The target was a cupin domain-containing protein from Pseudomonadota.

Target sequence: MSTQAGTILNGEGEVFANSHGSVERIVLHAGGSIARHNHPGQDVIVTVLSGGLDVVLDDGEKHPLYAGDTLAFNGRHYFAADATADTVAIHTTIRE

Starting nanobody, numbered sequentially along the chain: EVQLVESGGGLVQAGGSLRLSCVASGIDLEGNKIAWYRQPPGNERDWVATIRQYIFDYADSVKGRFTVSRDNAKNTLYLQMNSLEPEDTATYYCWDSKGDIWGQGTLVTVSS

Predicted starting complex, target first:
Amino acid sequence: MSTQAGTILNGEGEVFANSHGSVERIVLHAGGSIARHNHPGQDVIVTVLSGGLDVVLDDGEKHPLYAGDTLAFNGRHYFAADATADTVAIHTTIRE
Amino acid sequence: EVQLVESGGGLVQAGGSLRLSCVASGIDLEGNKIAWYRQPPGNERDWVATIRQYIFDYADSVKGRFTVSRDNAKNTLYLQMNSLEPEDTATYYCWDSKGDIWGQGTLVTVSS
Repeated sequence: MSTQAGTILNGEGEVFANSHGSVERIVLHAGGSIARHNHPGQDVIVTVLSGGLDVVLDDGEKHPLYAGDTLAFNGRHYFAADATADTVAIHTTIRE
Repeated sequence: EVQLVESGGGLVQAGGSLRLSCVASGIDLEGNKIAWYRQPPGNERDWVATIRQYIFDYADSVKGRFTVSRDNAKNTLYLQMNSLEPEDTATYYCWDSKGDIWGQGTLVTVSS
């Protein structure tokens, strides 16, 4: 049993998940990608911590993101992205 | 017991293509961070490509020529290698990060 209420997480992968949603830290080299997918029944939030992502929603709606930017959308929409630089991003889903 | 078994290696001419397979048993590959590495003769093992869920990442030396993919129904990771060069000659390994498990490798030889 931990004696601490909080935990610092700074690695790639799952940061947090429960029945209400999830938070994931994504680490990509420039030119890496996130393949097209969706999250039906959830809202999606993507925040770029460093680097950049060229995001495409529904195969056509373009959103270039830079460090400090946050993109939020309903998870019924398809999401894909390409890293424009070495990138760290936070990907959050919240169940509706 | 968890095992990863690579196959598909062989001799190929420069400019040719080859598709490697990595079949997993004892674990599901879906969701895991799985990677291809290669070890050229007499050299250290080098990272080639990684797949985790929807996230794809490649070493600079192979971008545009190699494609990693996964077939969840067959619990198999693939590496499609196109435009092969003699410098791609190596033993290719797959690696599962969760268990730190390596396959035994498959040899690829690219002749000029």

All structures were computed, and every statement about binding is a prediction from a modeled interface, not a measurement.

## Variant 1: R52Y, Y54S, I55Y

Against the starting design, the first reference, the CDR2 edits R52Y, Y54S and I55Y were predicted to leave a far poorer binder. Binder R52 had formed a salt bridge with target E24, and I55 had packed on target I26 and L28. Binder Y54 had lain against target H37, sharing a backbone hydrogen bond with target A35. The variant could not be placed reliably, and no single edit could be blamed.

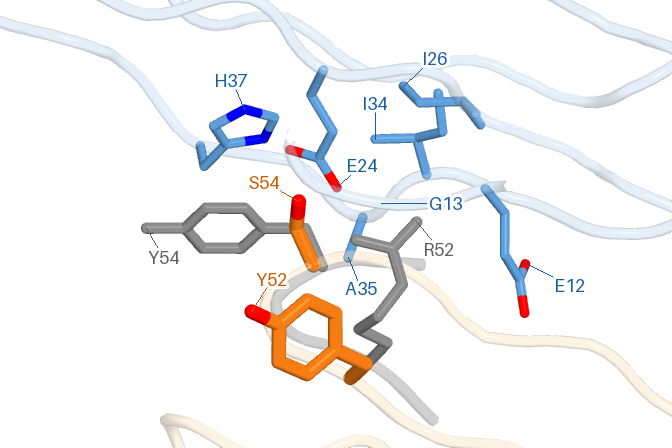
R52Y and Y54S laid onto the earlier pose near target E24, A35 and H37, with old side chains gray, new ones orange and target residues blue. The close-ups each come from a single predicted structure, whose polar contacts are dashed; the text counts only contacts that most of the models share.

## Variant 2: D57Q

With D57Q in CDR2, predicted affinity was lower than that of the reference. Binder D57 had packed on target L28 and H29 and hydrogen-bonded to both the backbone and side chain of H29. The variant's pose was uncertain, but the longer glutamine may have overshot these closely spaced partners.

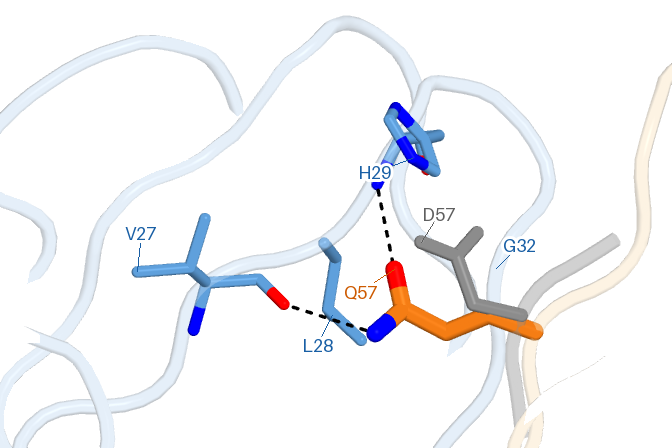
D57Q near target V27, L28 and H29.

## Variant 3: I34Q, F56L, D57N

Together, I34Q, F56L and D57N amounted to a predicted upgrade to binding. Binder position 34, in CDR1, made no lasting target contact before or after. Binder L56 kept the backbone hydrogen bond to target S33 but lost the phenylalanine's packing on target A35. Binder N57 still packed on target L28 and H29, and now hydrogen-bonded to the backbones of both V27 and H29. Unlike aspartate, asparagine can donate a hydrogen bond, which may suit this exposed backbone.

Elsewhere, binder I55 gained packing on target I34, and binder K33 stopped packing on target E12. The edits could not be credited separately here, and all three entered the new reference.

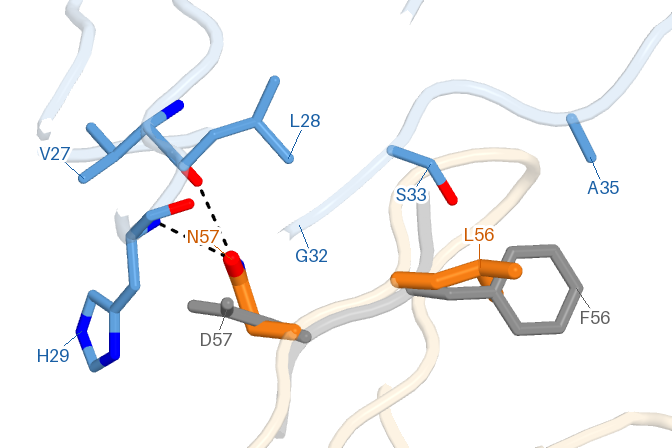
D57N and F56L near target V27, H29, S33 and A35.

## Variant 4: Q53N

Q53N in CDR2 gave a binder predicted to be about on par with the reference. Both glutamine and the shorter asparagine only grazed target E24, so little seemed to depend on this amide's reach. Binder Y54 gained packing on target A35 without evident benefit, and Q53 was retained.

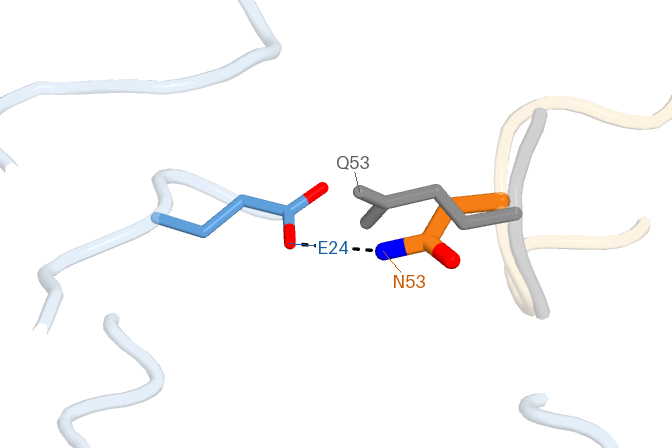
Q53N beside target E24.

## Variant 5: Y54H

Y54H left the modeled stability of the complex essentially unchanged. Like tyrosine, binder H54 packed on target H37 and made the backbone hydrogen bond to target A35. A flat aromatic ring of either kind appeared to serve beside the target histidine. The reference kept Y54.

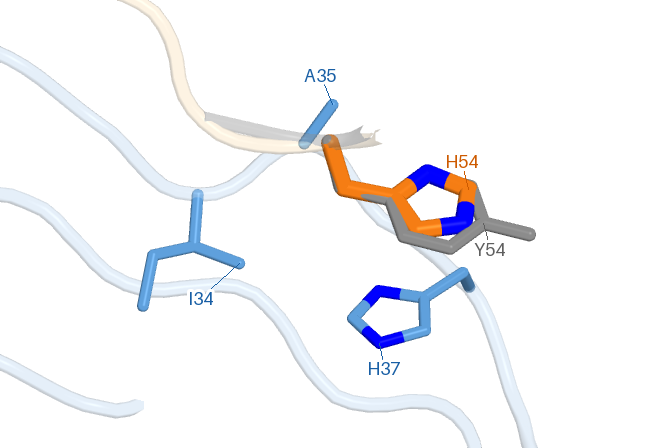
Y54H near target A35 and H37.

## Variant 6: N57R

Carrying N57R, the binder formed a far weaker predicted interaction than the reference. No dependable pose emerged. Binder N57 had sat close against target V27, L28 and H29, where a long, charged arginine probably could not reproduce its short-range hydrogen bonds.

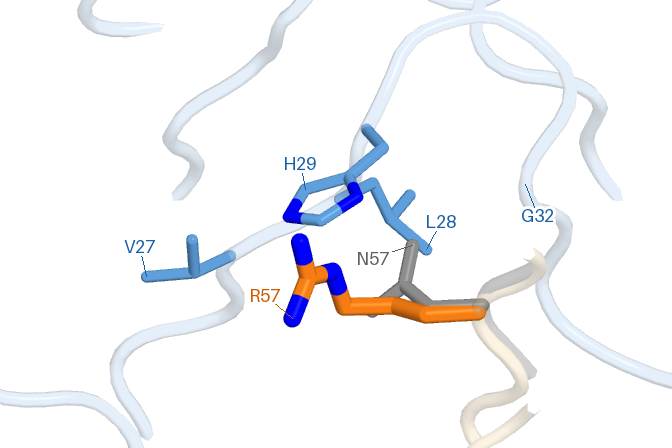
N57R laid onto the earlier pose near target V27, L28 and H29.

## Variant 7: Q53H, L56N, N57T

Against the reference, Q53H, L56N and N57T were predicted to make a much poorer binder. They replaced a residue that brushed target E24, the leucine whose backbone paired with target S33, and the asparagine bonded to target V27 and H29. Losing that asparagine was a plausible cause, but the edits came together and the binder's position was unresolved.

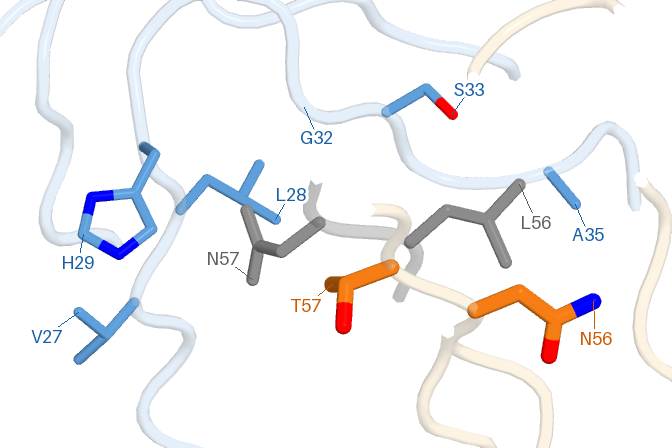
L56N and N57T near target V27, H29 and S33.

## Variant 8: Y54Q

The Y54Q variant's computed affinity fell below that of the reference. Binder Q54 preserved the backbone hydrogen bond to target A35 and packed on both A35 and H37, so lost contacts did not explain the result. A flexible amide may have been a less effective partner for target H37 than a ring.

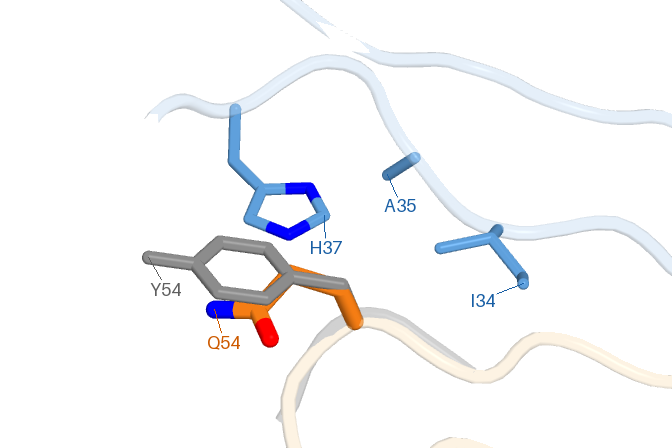
Y54Q near target A35 and H37.

## Variant 9: Y54L

Y54L was a large downgrade to predicted binding. The model found no convincing placement, leaving the contacts with target A35 and H37 in doubt. Since histidine had been tolerated at this binder position and leucine was not, shape probably mattered more than hydrophobicity.

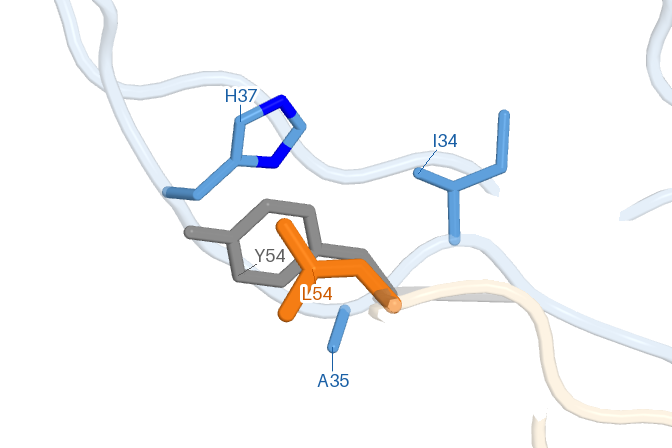
Y54L near target I34, A35 and H37.

## Variant 10: R52S, I55Y, L56G

R52S, I55Y and L56G produced a binder expected to be far poorer than the reference, with no trustworthy pose. Serine could not replace the salt bridge from binder R52 to target E24. Tyrosine added bulk where binder I55 had met target I26, L28 and I34, and glycine may have loosened the backbone paired with target S33. Any of these could have contributed.

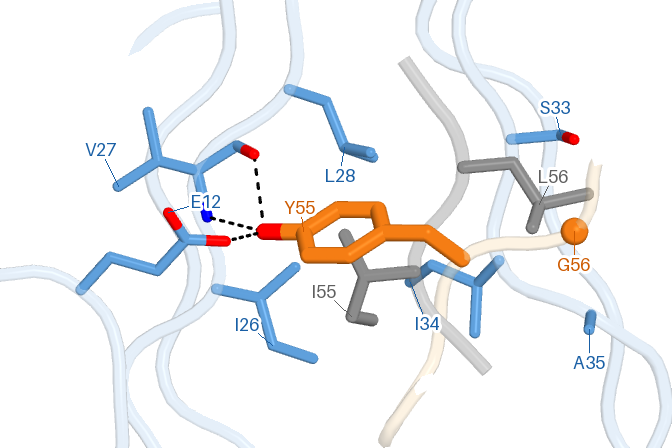
I55Y and L56G near target I26, L28, S33 and I34.

## Variant 11: L56F

L56F, a return to the starting residue, destabilized the modeled complex. Binder F56 kept the backbone hydrogen bond to target S33 and regained packing on target A35, but binder I55 lost contact with target I34. The larger ring may have shifted the neighboring backbone. This reversal isolated leucine as the preferred residue of the two, and L56 stayed.

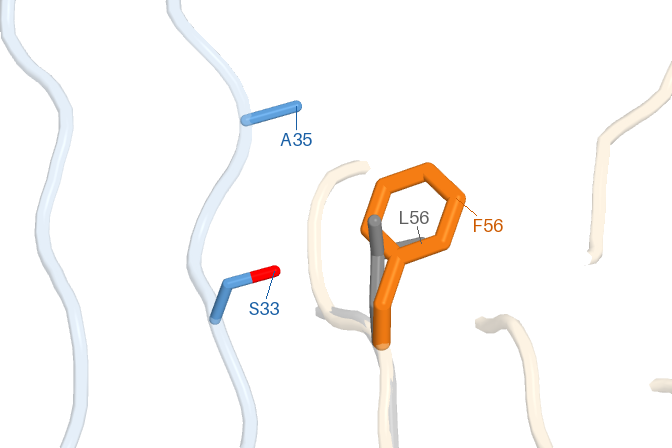
L56F near target S33 and A35.

## Variant 12: I55A

With I55A, the binder's predicted interaction with the target was stronger than that of the reference. Binder I55 had packed on target I26, L28 and I34, whereas alanine only skimmed I26, L28 and S33. Meanwhile, binder R52 gained packing on target E12 and G13, and its salt bridge to target E24 was no longer seen. Removing bulk may have let CDR2 settle better against the target. This variant became the reference.

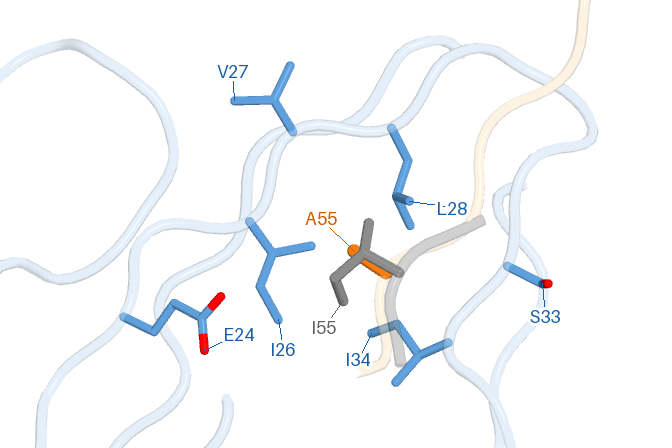
I55A near target I26, L28, S33 and I34.

## Variant 13: R52L

Against this reference, R52L was predicted to yield a better binder. Leucine packed on the target loop at E12 and G13, as arginine had, and binder Y54 gained packing on target A35. With the arginine no longer in a salt bridge, a compact nonpolar side chain may have covered the same surface at a lower cost in lost flexibility and hydration. L52 was carried into the new reference.

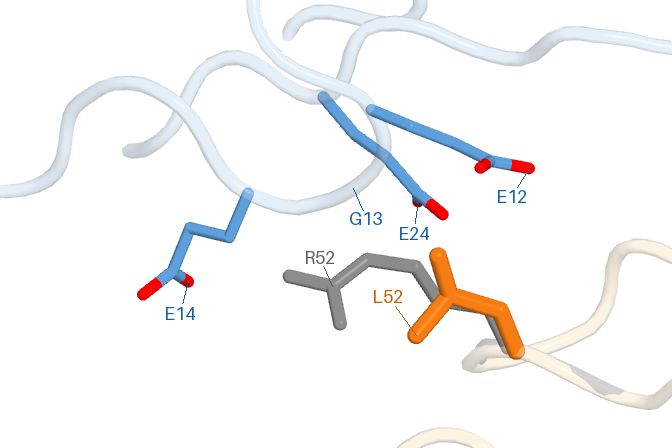
R52L near target E12, G13 and E24.

## Variant 14: Y54V

The Y54V variant's modeled affinity was far lower than that of the reference. Binder V54 retained the backbone hydrogen bond to target A35 and still touched target H37, while its other packing moved from target A35 to I34. These modest changes did not account for so large a drop, although the result again suggested a preference for an aromatic ring.

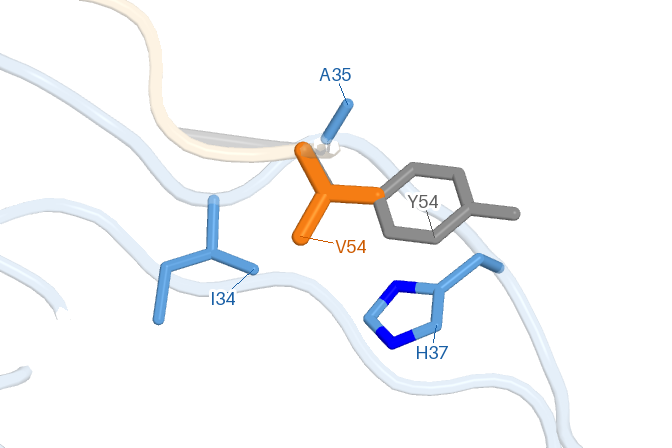
Y54V near target I34, A35 and H37.

## Variant 15: K33N

K33N in CDR1 represented a major predicted downgrade. Binder K33 had formed a salt bridge with target E12, which the short, neutral asparagine could not supply. The variant had no well-defined pose, consistent with this charge pair helping to anchor the binder.

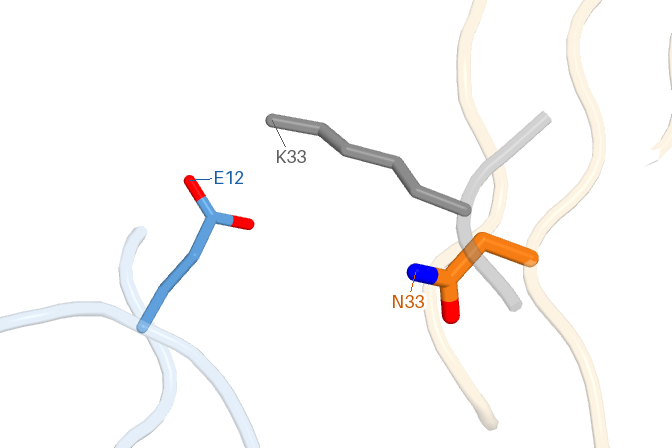
K33N beside target E12.

## Variant 16: L52F

L52F gave a binder likely, by prediction, to be poorer than the reference. Binder F52 kept the packing on target E12 and G13 and also reached target E24 and I26, but binder Y54 lost its packing on target A35. The rigid ring may have crowded the site and displaced CDR2, outweighing its broader contact.

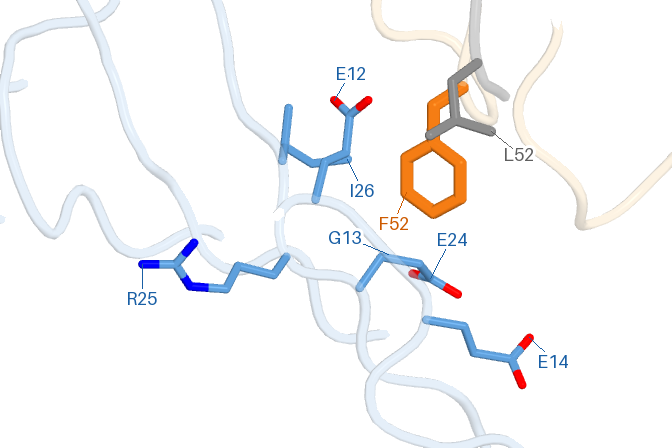
L52F near target E12, G13, E24 and I26.

## Variant 17: L52R, Q53N, A55V

The combination of L52R, Q53N and A55V made the computed complex less stable. Binder R52 formed a salt bridge with target E12 but no longer packed on target G13. Binder N53 hydrogen-bonded to target E24, where glutamine had by now been packing, and V55 pressed on target I26 and L28. The added contacts did not explain the decline. The edits at binder positions 52 and 55 each moved against an earlier gain, but their shares could not be separated.

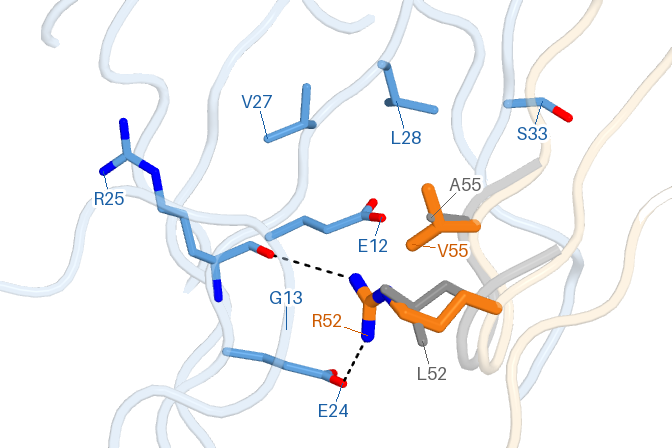
L52R and A55V near target E12, G13 and L28.

## Final design

The best design was variant 13, carrying I34Q, R52L, I55A, F56L and D57N. It was predicted to bind far better than the starting nanobody, with moderate confidence in the modeled interface.

Final sequence: EVQLVESGGGLVQAGGSLRLSCVASGIDLEGNKQAWYRQPPGNERDWVATILQYALNYADSVKGRFTVSRDNAKNTLYLQMNSLEPEDTATYYCWDSKGDIWGQGTLVTVSS

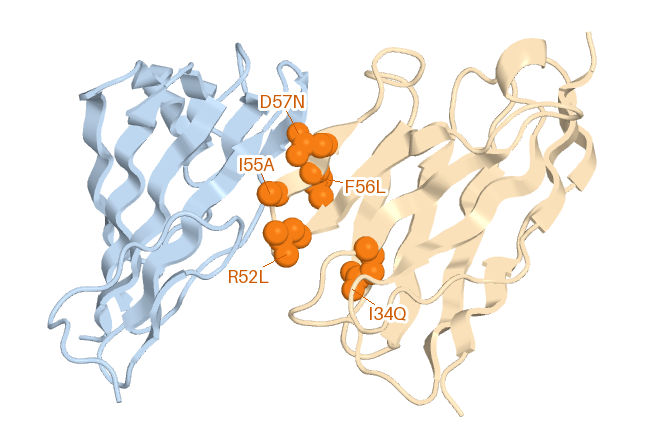
The final complex, with the target pale blue, the binder pale orange and side chains that differ from the start as orange spheres.

## What the predictions favored

The predictions favored a CDR2 lying close along the target, with the backbones of binder positions 54 and 56 hydrogen-bonded to target A35 and S33. Binder position 54 called for an aromatic ring, tyrosine or histidine, against target H37. Position 57 suited asparagine, a short hydrogen-bonding residue facing the backbone of target V27 and H29. In CDR1, binder K33 supplied the positive charge for target E12. Framework K63 bonded to the backbone of target A30 but was never varied.

The rest of CDR2 favored modest size: leucine at binder position 52 against target E12 and G13, alanine at 55 facing target I26 and L28, and leucine at 56. Position 53 tolerated either amide, and Q34 was never tested alone.

The predictions argued against removing the charge at binder position 33, replacing the ring at 54, lengthening the side chain at 57, or adding bulk at 52, 55 or 56. Additional contacts alone did not reliably improve predicted binding.